The target was the head-tail connector protein from Carnobacterium maltaromaticum.

Target sequence: MGEKDLERIKNYVKVDHDFDDDLLQEQYELAEQEIIDSVDRKADINEMREIKQFNYAALILTKHFYDNRGVVSSQNMLKISHSYATLVQKIRGLWYVDH

Starting antibody Fv, with the heavy (H:) and light (L:) chains each numbered sequentially: VH: EVQLVESGGGLVQPGGSLRLSCAASGFDFDDYSMHWVRQAPGKGLEWVASIIPLVDFISYADSVKGRFTISADTSKNTAYLQMNSLRAEDTAVYYCARMPPEEGYDEDYEHYWGQGTLVTVSS VL: DIQMTQSPSSLSASVGDRVTITCRASQSGDNALAWYQQKPGKAPKLLIYSATNLASGVPSRFSGSRSGTDFTLTISSLQPEDFATYYCQQKDFADNVLTFGQGTKVEIK

The predicted pose of the binder on its target:
Amino acid sequence: MGEKDLERIKNYVKVDHDFDDDLLQEQYELAEQEIIDSVDRKADINEMREIKQFNYAALILTKHFYDNRGVVSSQNMLKISHSYATLVQKIRGLWYVDH
Amino acid sequence: EVQLVESGGGLVQPGGSLRLSCAASGFDFDDYSMHWVRQAPGKGLEWVASIIPLVDFISYADSVKGRFTISADTSKNTAYLQMNSLRAEDTAVYYCARMPPEEGYDEDYEHYWGQGTLVTVSS
Amino acid sequence: DIQMTQSPSSLSASVGDRVTITCRASQSGDNALAWYQQKPGKAPKLLIYSATNLASGVPSRFSGSRSGTDFTLTISSLQPEDFATYYCQQKDFADNVLTFGQGTKVEIK
């Protein structure tokens, strides 16, 4: 996970402080793994990172994790965006063609 | 206040080139999706190209692939459309538009448009 | 690519009429559908986002609905300022592509 990537993540999630840097980095890595597990558990993450839709979906899912970090009830959880679901389906299509 | 101002339109001969600019203010340019949409005289809206600068995610309409290049300069909060090998059917008002990168991003659902800039390719 | 088929291409109506405009997407699984109003010489103005939600500052006489791949814009009681051209627009987030319907010109009867 790259150094410039943290700044990009913070920009997308709208975090303007450093207190949650470790959390955001951890959530981004979890988001990447969740997408990989949904597409192909054996996928090389460096190859996945070359897909624009994967990087976009990882940001969206990280924002979802961060926005829900204090929620303990499913009734209060923010819904993941429809954009995420369509991106994952697109990633599957792109990945299947090449693998 | 969100503002988008297009510039760079004008009269050009077929086969010529033109570069359009969309100067953005009032928002963090990198996070949003930026679009060029054109409208020929008396015709409907036609999508041309899109970019999400934060992830360098670019797409083009089939009618312009290979001839047009969309780009962004985040230090200037400006999107560009480089138009090469222009044809008469490229004559239109070109709008830039800003849309959220995803539904409900930062509680912002708005779509903002510039005033448009006229490109005329003489035939 | 998702195709948007908008109908009718034009209609004539009187102030106070209920007006209905439809768009049909060529395939399911679309992202957000928007409705725009455009007056001559002006940029499009957002009326409805996500198929059913009223945009800020838009009068409540405008509404949107969805049934599968069929989308409807309704103006419950047409006002003089509503004579304009209307467009539906789909955004495909997965490919970062926009698609517009052909437009519907609403004219005074």
């Amino acid at each position: 996970m790259g150094e410039k990537d943290l700044e990009r993540i913070k920009n997308y999630v709208k975090v303007d402080h450093d207190f949650d840097d470790d959390l955001l980095q951890e959530q981004y890595e979890l988001a990447e793994q969740e997408i990989i597990d949904s597409v192909d558990r054996k996928a090389d993450i460096n190859e996945m990172r070359e897909i624009k839709q994967f990087n976009y979906a990882a940001l969206i899912l990280t924002k979802h994790f961060y926005d829900n970090r204090g929620v303990v009830s499913s009734q209060n959880m923010l819904k993941i965006s429809h954009s995420y679901a369509t991106l994952v389906q697109k990633i599957r299509g792109l990945w299947y063609v090449d693998h | 206040e969100v503002q988008l101002v297009e510039s760079g339109g004008g009269l050009v001969q077929p086969g010529g080139s033109l570069r359009l600019s969309c100067a953005a203010s009032g928002f963090d340019f990198d996070d949003y999706s930026m679009h060029w949409v054109r409208q020929a005289p008396g015709k409907g809206l036609e999508w041309v190209a899109s970019i999400i600068p934060l992830v360098d995610f670019i797409s083009y309409a089939d009618s312009v692939k290979g001839r047009f290049t969309i780009s962004a300069d985040t230090s200037k909060n400006t999107a560009y459309l480089q138009m090469n090998s222009l044809r008469a059917e490229d004559t239109a008002v070109y709008y830039c538009a800003r849309m959220p990168p995803e539904e409900g991003y930062d509680e912002d659902y708005e779509h903002y448009w510039g005033q448009g800039t006229l490109v005329t390719v003489s035939s | 690519d998702i195709q948007m088929t908008q109908s009718p291409s034009s209609l004539s109506a009187s102030v106070g009429d209920r007006v209905t405009i439809t768009c049909r997407a060529s395939q399911s699984g679309d992202n957000a559908l928007a409705w725009y109003q455009q007056k001559p010489g002006k940029a499009p103005k957002l009326l409805i986002y996500s198929a059913t939600n009223l945009a800020s500052g838009v009068p409540s006489r405008f509404s949107g609905s969805r049934s599968g791949t069929d989308f409807t814009l309704t103006i419950s009681s047409l006002q003089p300022e509503d004579f304009a051209t209307y467009y539906c627009q789909q955004k495909d987030f997965a490919d970062n592509v926009l698609t517009f319907g052909q437009g519907t010109k609403v004219e005074i009867k």

Every structure and binding outcome here was computed, and none was measured.

The first step combined H:Leu54→Ile, H:Pro101→Ile and H:Tyr105→Asp. In CDR-H2, H:Leu54 had rested against the target's Arg8 and Tyr12. In CDR-H3, H:Pro101 had touched Tyr12 and hydrogen-bonded to Tyr56 through its backbone, while H:Tyr105 lay against Tyr12, Lys14 and Lys63. The variant was predicted to associate far less readily than the starting design, which remained the current lead. No reliable pose emerged. Changing so many of Tyr12's partners at once may have unsettled the site.

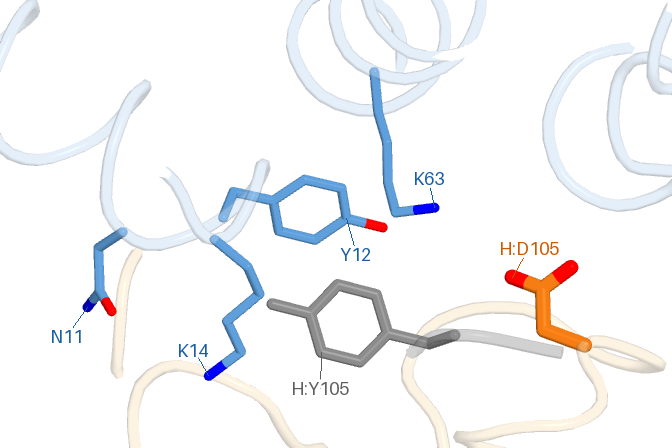
H:Tyr105→Asp laid onto the starting pose near Asn11, Tyr12, Lys14 and Lys63, with the old side chain gray, the new one orange and target residues blue. In every panel, a dashed line is a polar contact in that particular model; the description keeps to bonds found in a majority of the models.

The next step paired H:Leu54→Ile, again beside Arg8 and Tyr12, with H:Gly104→Asp in CDR-H3 and L:Ala32→Phe in CDR-L1, where neither old residue had held a steady contact. The predicted effect on binding was positive, and this became the current lead. H:Ile54 now also reached Leu59, H:Asp104 touched Ser81 and hydrogen-bonded to the His82 backbone, and L:Phe32 covered His82 and Ser83. L:Phe93 gained Tyr56, Ile60 and Leu87, although H:Phe57 slipped off Tyr56. Larger side chains probably filled unused space, but the credit could not be divided among the edits.

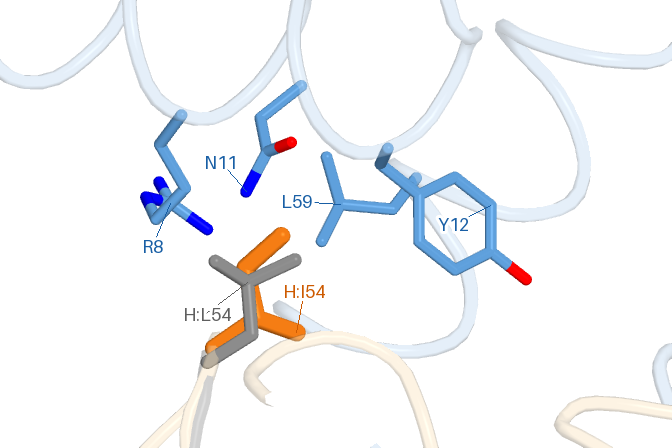
H:Leu54→Ile with the target's Arg8, Asn11, Tyr12 and Leu59.

H:Tyr105→Leu replaced a ring that, in the current lead, no longer held the target steadily. It made about no difference to modelled complex formation and was not kept. Leucine found no lasting partner either, suggesting that this position contributed little in this pose.

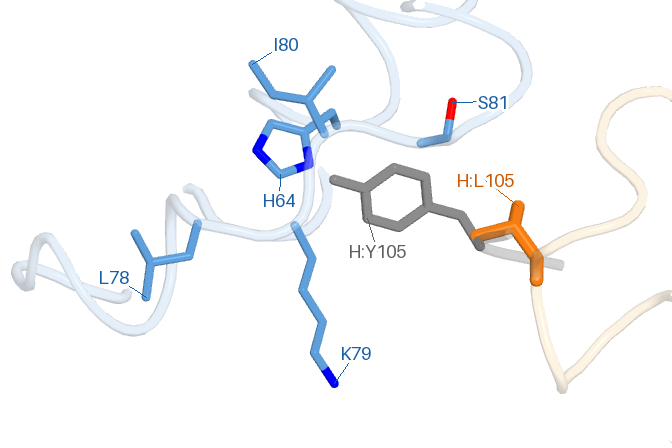
H:Tyr105→Leu near the target's His64 and the stretch from Leu78 to Ser81.

Then came H:Asp30→Tyr, H:Glu102→Asp and L:Ala94→Leu. H:Asp30, in CDR-H1, had only grazed Asn11, and H:Glu102 had leaned on Ile60 and Ser83. L:Ala94, in CDR-L3, had touched Lys90 and made a backbone hydrogen bond to Gln53. The variant was predicted to bind far less readily than the current lead, and its placement was uncertain. The shorter acid may have lost its reach, or a bulkier replacement may have crowded the interface.

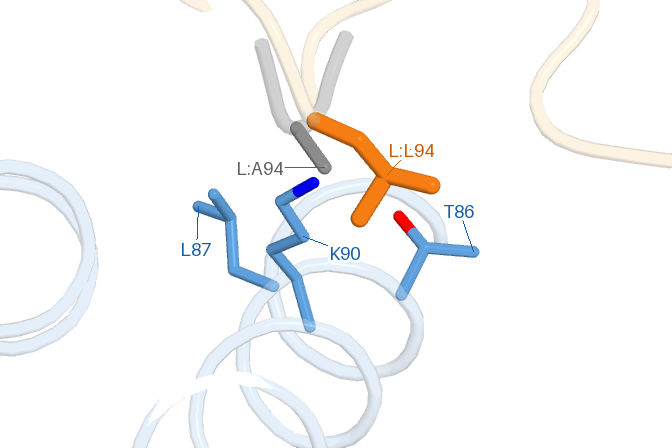
L:Ala94→Leu with the target's Thr86, Leu87 and Lys90.

H:Tyr105→Gly removed the loosely engaged side chain entirely. The computed effect on binding was roughly neutral, and the tyrosine stayed. Glycine made no steady contact, while neighboring H:Asp104 picked up a hydrogen bond to Ser83. With leucine and glycine both tolerated, the ring seemed dispensable at this stage.

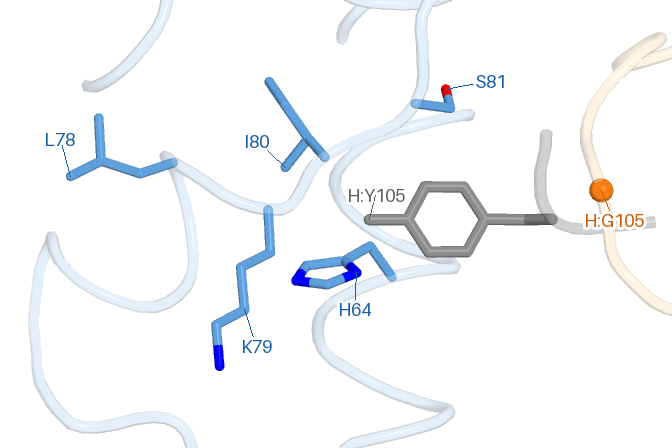
H:Tyr105→Gly near the target's His64, Leu78, Lys79, Ile80 and Ser81.

The following step brought together H:Asp30→Asn, H:Asp31→Phe and L:Phe32→Thr. H:Asp30 had brushed Asn11, H:Asp31 had touched Tyr12 and formed a salt bridge with Lys14, and L:Phe32 had covered His82 and Ser83. The result was a predicted loss in complex formation. H:Phe31 settled against Asn11 and Tyr12 but had no charge to offer Lys14. H:Asn30 and L:Thr32 held nothing steadily, and L:Phe93 let go of Tyr56, Ile60 and Leu87. Both the missing salt bridge and the thinner light-chain packing were plausible causes.

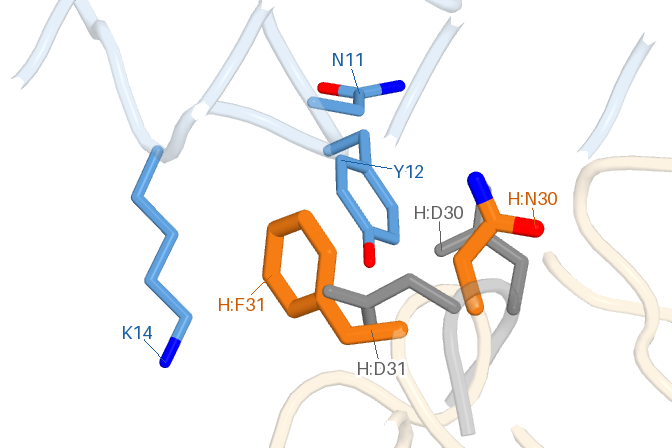
H:Asp31→Phe and H:Asp30→Asn with the target's Asn11, Tyr12 and Lys14.

H:Asp28→Glu lengthened a CDR-H1 acid that had formed its own salt bridge with Lys14. The variant was expected to associate about as readily as the current lead and was set aside. The glutamate only skimmed Asn11 and Lys14, so that bridge appeared expendable, perhaps because H:Asp31 could also pair with the lysine.

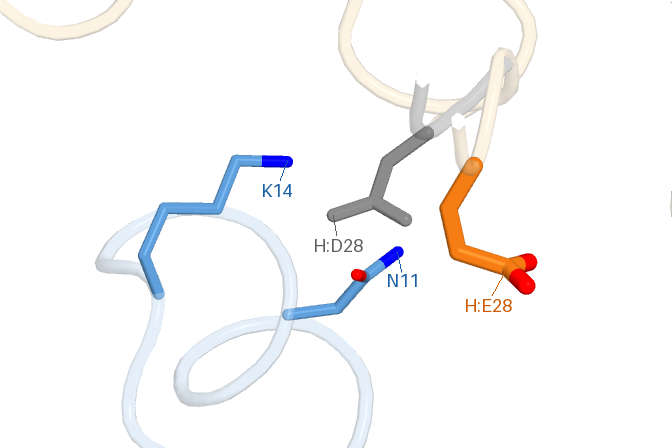
H:Asp28→Glu beside the target's Asn11 and Lys14.

H:Pro101→Leu changed a residue whose steady contact in the current lead was a backbone hydrogen bond to Tyr56. The predicted effect was positive, and the edit was carried forward. Leucine kept that bond and packed against both Tyr12 and Tyr56. In CDR-H1, H:Asp28 and H:Asp31 engaged Asn11, and H:Asp30 formed a salt bridge with Arg8, although H:Ile54 lost Tyr12 and L:Phe93 lost Ile60. A medium-sized hydrophobic side chain probably filled the space between the target's tyrosines better than proline's compact ring.

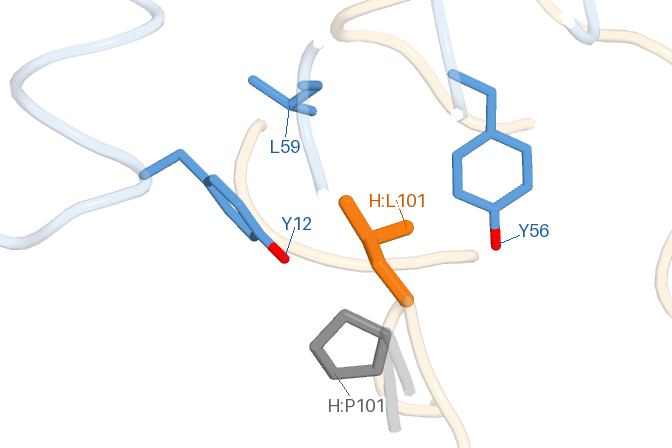
H:Pro101→Leu with the target's Tyr12, Tyr56 and Leu59.

Next were H:Asp30→Pro, H:Phe57→Val and H:Leu101→Gln. These replaced the partner of Arg8, a CDR-H2 ring lying on Lys52, Gln53 and Tyr56, and the leucine between the tyrosines. Modelled complex formation suffered a large loss. H:Pro30 had no steady contact, H:Val57 scarcely reached Lys52, and H:Gln101 only brushed Tyr12 and Tyr56. Hydrogen bonds to Arg8, Asn11 and Ser83 disappeared elsewhere. Some extra light-chain packing apparently could not offset the loss of charge pairing and hydrophobic cover.

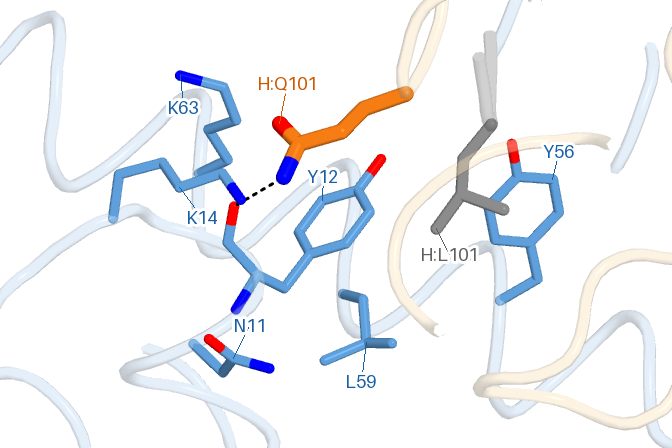
H:Leu101→Gln among target residues including Tyr12, Tyr56, Leu59 and Lys63.

H:Phe57→Trp enlarged the ring on Lys52, Gln53 and Tyr56. The variant was predicted to associate less readily than the current lead. Tryptophan kept the same partners, and H:Ile54 and H:Glu102 gained Tyr12, but CDR-H1 lost its salt bridge to Arg8 and contacts with Asn11. The extra bulk may have nudged the antibody enough to loosen that edge.

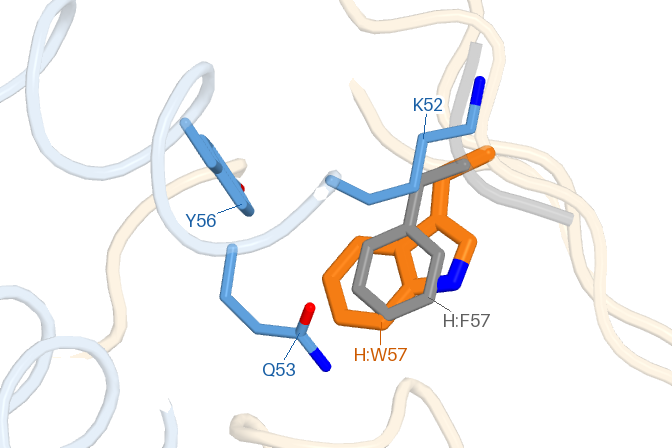
H:Phe57→Trp against the target's Lys52, Gln53 and Tyr56.

H:Glu103→Ser shortened a CDR-H3 residue that had hydrogen-bonded to Ser83 through its backbone. The computed effect on binding was negative. That bond survived, but adjacent H:Asp104 lost its own bond to Ser83. The glutamate may have helped indirectly, through loop shape or charge.

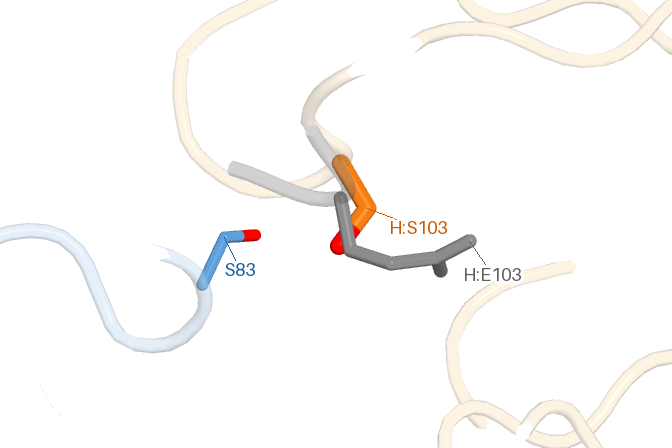
H:Glu103→Ser beside the target's Ser83.

Another step combined H:Phe57→Glu, L:Phe93→Lys and L:Asp95→Gln. H:Phe57 had covered Lys52, Gln53 and Tyr56. In CDR-L3, L:Phe93 had packed against Tyr56, Ser83, Thr86 and Leu87, and L:Asp95 had paired with Lys90. The predicted consequence for complex formation was a large loss. The antibody adopted a different pose, with H:Glu57 hydrogen-bonded to Tyr56, L:Lys93 against Tyr12 and L:Gln95 unengaged. Putting charges in place of the rings around Tyr56, while dropping a salt bridge, probably left too little to hold the original arrangement.

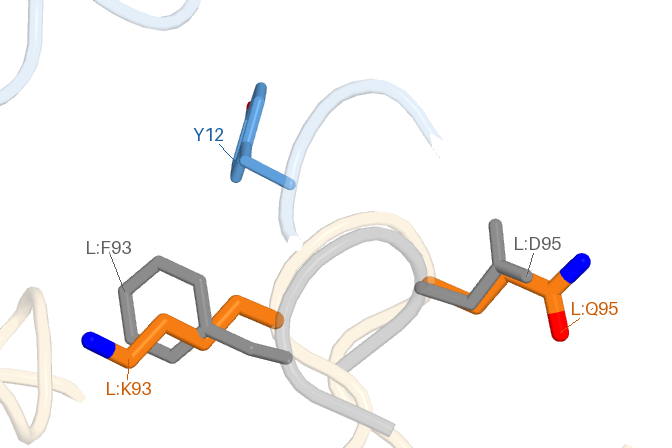
L:Phe93→Lys and L:Asp95→Gln with the target's Tyr12, the old binder laid onto the new pose.

H:Glu103→Leu tried a hydrophobic side chain where the backbone met Ser83. The variant was expected to bind less readily than the current lead. The backbone bond again persisted, but H:Asp30 lost Arg8, L:Asp30 lost His82, and a backbone bond to Arg8 moved from H:Pro53 to H:Ile54. Since serine had also fallen short, glutamate seemed to matter here, though its direct contacts did not explain why.

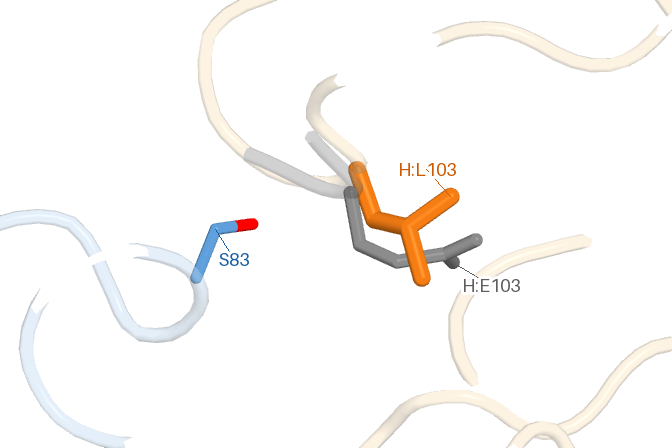
H:Glu103→Leu beside the target's Ser83.

H:Leu101→Tyr put an aromatic ring in place of the leucine that touched Tyr12 and Tyr56. Its predicted effect was negative. Tyrosine preserved both contacts and the backbone bond, and H:Ile54 regained Tyr12. However, H:Asp30 traded its Arg8 salt bridge for a hydrogen bond to Asn11, H:Asp31 lost Asn11, and H:Pro53 released Arg8. The ring was probably too bulky to fit without displacing nearby loops.

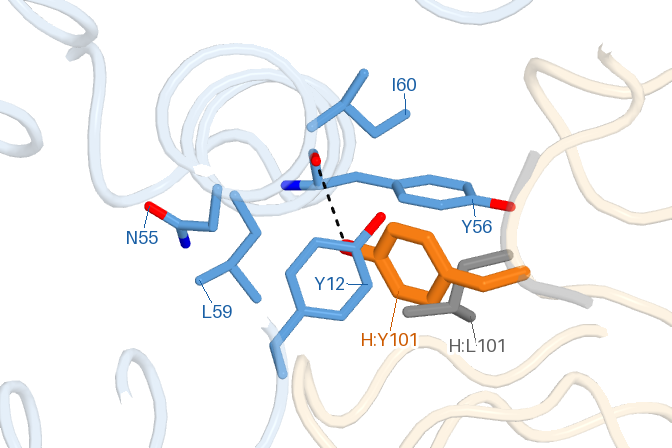
H:Leu101→Tyr with the target's Tyr12, Asn55, Tyr56, Leu59 and Ile60.

H:Phe57→Gln, H:Leu101→Phe and L:Phe93→Met then arrived together, each replacing a side chain that had packed against Tyr56. The outcome was a large predicted loss in complex formation, with no dependable pose to inspect. No single edit could be blamed, but the result fitted the idea that this tyrosine needed closely matched hydrophobic neighbors.

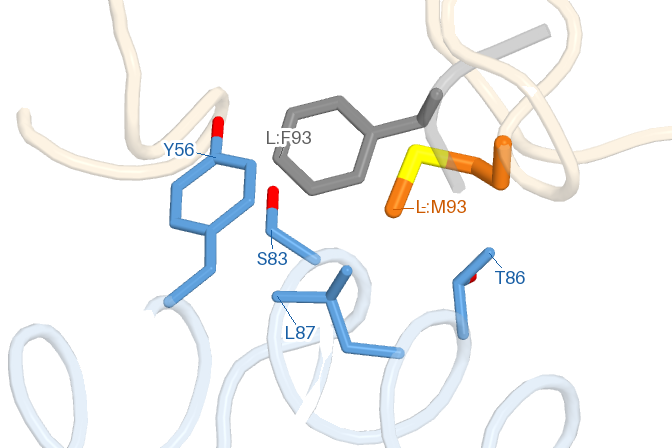
L:Phe93→Met laid onto the earlier pose, with the target's Tyr56, Ser83, Thr86 and Leu87.

A further step made H:Asp30→Val, H:Asp31→His and H:Ile54→Thr. The aspartates had formed salt bridges with Arg8 and Lys14, respectively, and the isoleucine had rested on Arg8 and Leu59. The variant was predicted to associate less readily than the current lead. H:Val30 touched Asn11, and H:His31 bonded to the Asn11 backbone and lay against Lys14, but both salt bridges were gone. H:Thr54 hardly reached Arg8, Tyr12 or Leu59. Weaker charge pairing and looser packing may both have contributed.

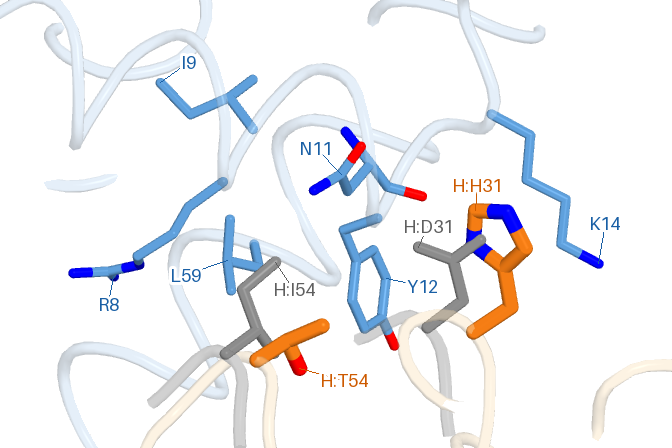
H:Asp31→His and H:Ile54→Thr near the target's Arg8, Asn11, Tyr12, Lys14 and Leu59.

H:Glu107→Pro altered a CDR-H3 residue with no steady hold on the target. The computed effect on binding was positive, and this variant became the current lead. Proline also stayed clear of the target, but H:Glu102 gained packing against His64. Because proline restricts the backbone, it may have steadied the loop in a useful shape, although removing a negative charge could also have mattered.

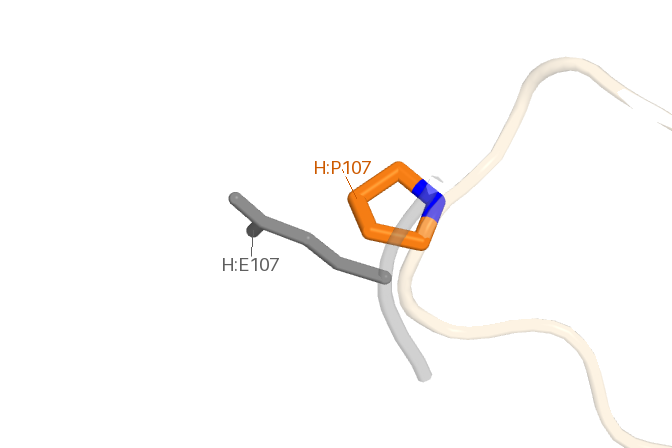
H:Glu107→Pro, with no target residue close enough to be drawn.

H:Ile54→Gln introduced a polar side chain against Arg8 and Leu59. The modelled consequence for complex formation was a loss, so isoleucine stayed. Glutamine kept both neighbors and added hydrogen bonds to Arg8, and L:Asp95 gained one to Gln53. Yet H:Asp30 and H:Pro53 both lost their hold on Arg8. The new bonds seemed to come at the expense of existing ones, while placing an amide beside hydrophobic Leu59.

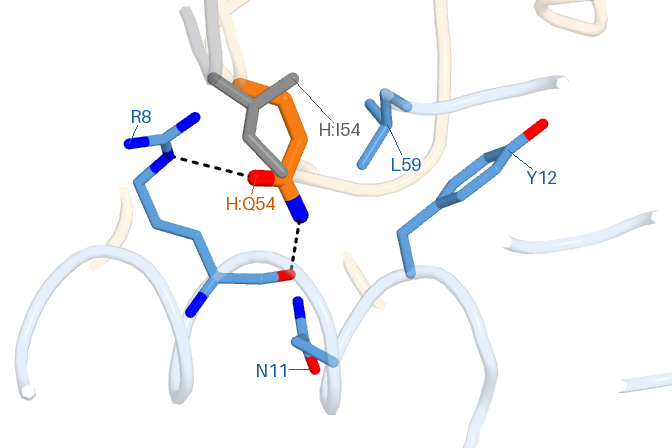
H:Ile54→Gln with the target's Arg8, Asn11, Tyr12 and Leu59.

The best design overall was therefore the H:Glu107→Pro variant, which also carried H:Leu54→Ile, H:Gly104→Asp, L:Ala32→Phe and H:Pro101→Leu. It was predicted to bind far better than the starting antibody, with a confidently modelled interface.

Final sequence: VH: EVQLVESGGGLVQPGGSLRLSCAASGFDFDDYSMHWVRQAPGKGLEWVASIIPIVDFISYADSVKGRFTISADTSKNTAYLQMNSLRAEDTAVYYCARMPLEEDYDPDYEHYWGQGTLVTVSS VL: DIQMTQSPSSLSASVGDRVTITCRASQSGDNFLAWYQQKPGKAPKLLIYSATNLASGVPSRFSGSRSGTDFTLTISSLQPEDFATYYCQQKDFADNVLTFGQGTKVEIK

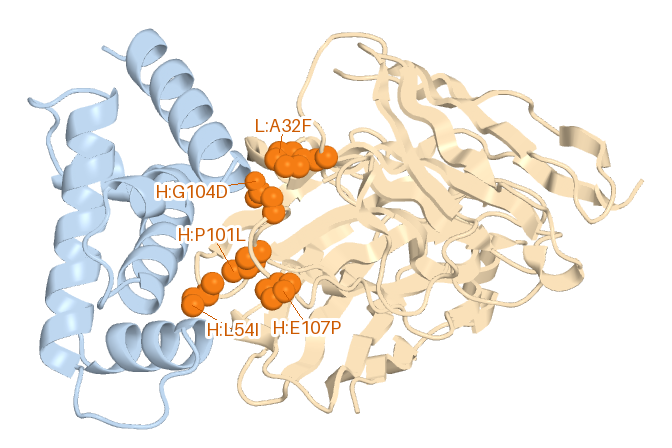
The whole final complex, with the target pale blue, the binder pale orange and side chains that differ from the start as orange spheres.

For this target, the predictions favored a well-fitted hydrophobic center on the helical surface around Tyr12, Tyr56, Leu59 and Leu87. Leucine at H:101 spanned the tyrosines, phenylalanines at H:57 and L:93 flanked Tyr56, and isoleucine at H:54 met Leu59. Single edits supported the choices at H:54, H:57 and H:101, while the evidence for L:93 came from combined changes.

Around that center, the favored design placed acids opposite basic residues: H:Asp30 with Arg8, H:Asp31 with Lys14, H:Asp56 with Lys52 and L:Asp95 with Lys90. The stretch from Ser81 to Ser83 took hydrogen bonds from H:Glu102, the H:Glu103 backbone and H:Asp104, with L:Phe32 covering His82. Proline was preferred at H:107, away from the target. H:Tyr105 ended up touching Lys63, His64 and Asp67, though it had been replaceable earlier.

The predictions argued against larger rings at H:57 or H:101, glutamine at H:54, and serine or leucine at H:103. Combinations that stripped the CDR-H1 acids or made Tyr56's neighbors polar also fared poorly. Added contacts were no guarantee of better predicted binding, especially when they came with a weaker hold on Arg8.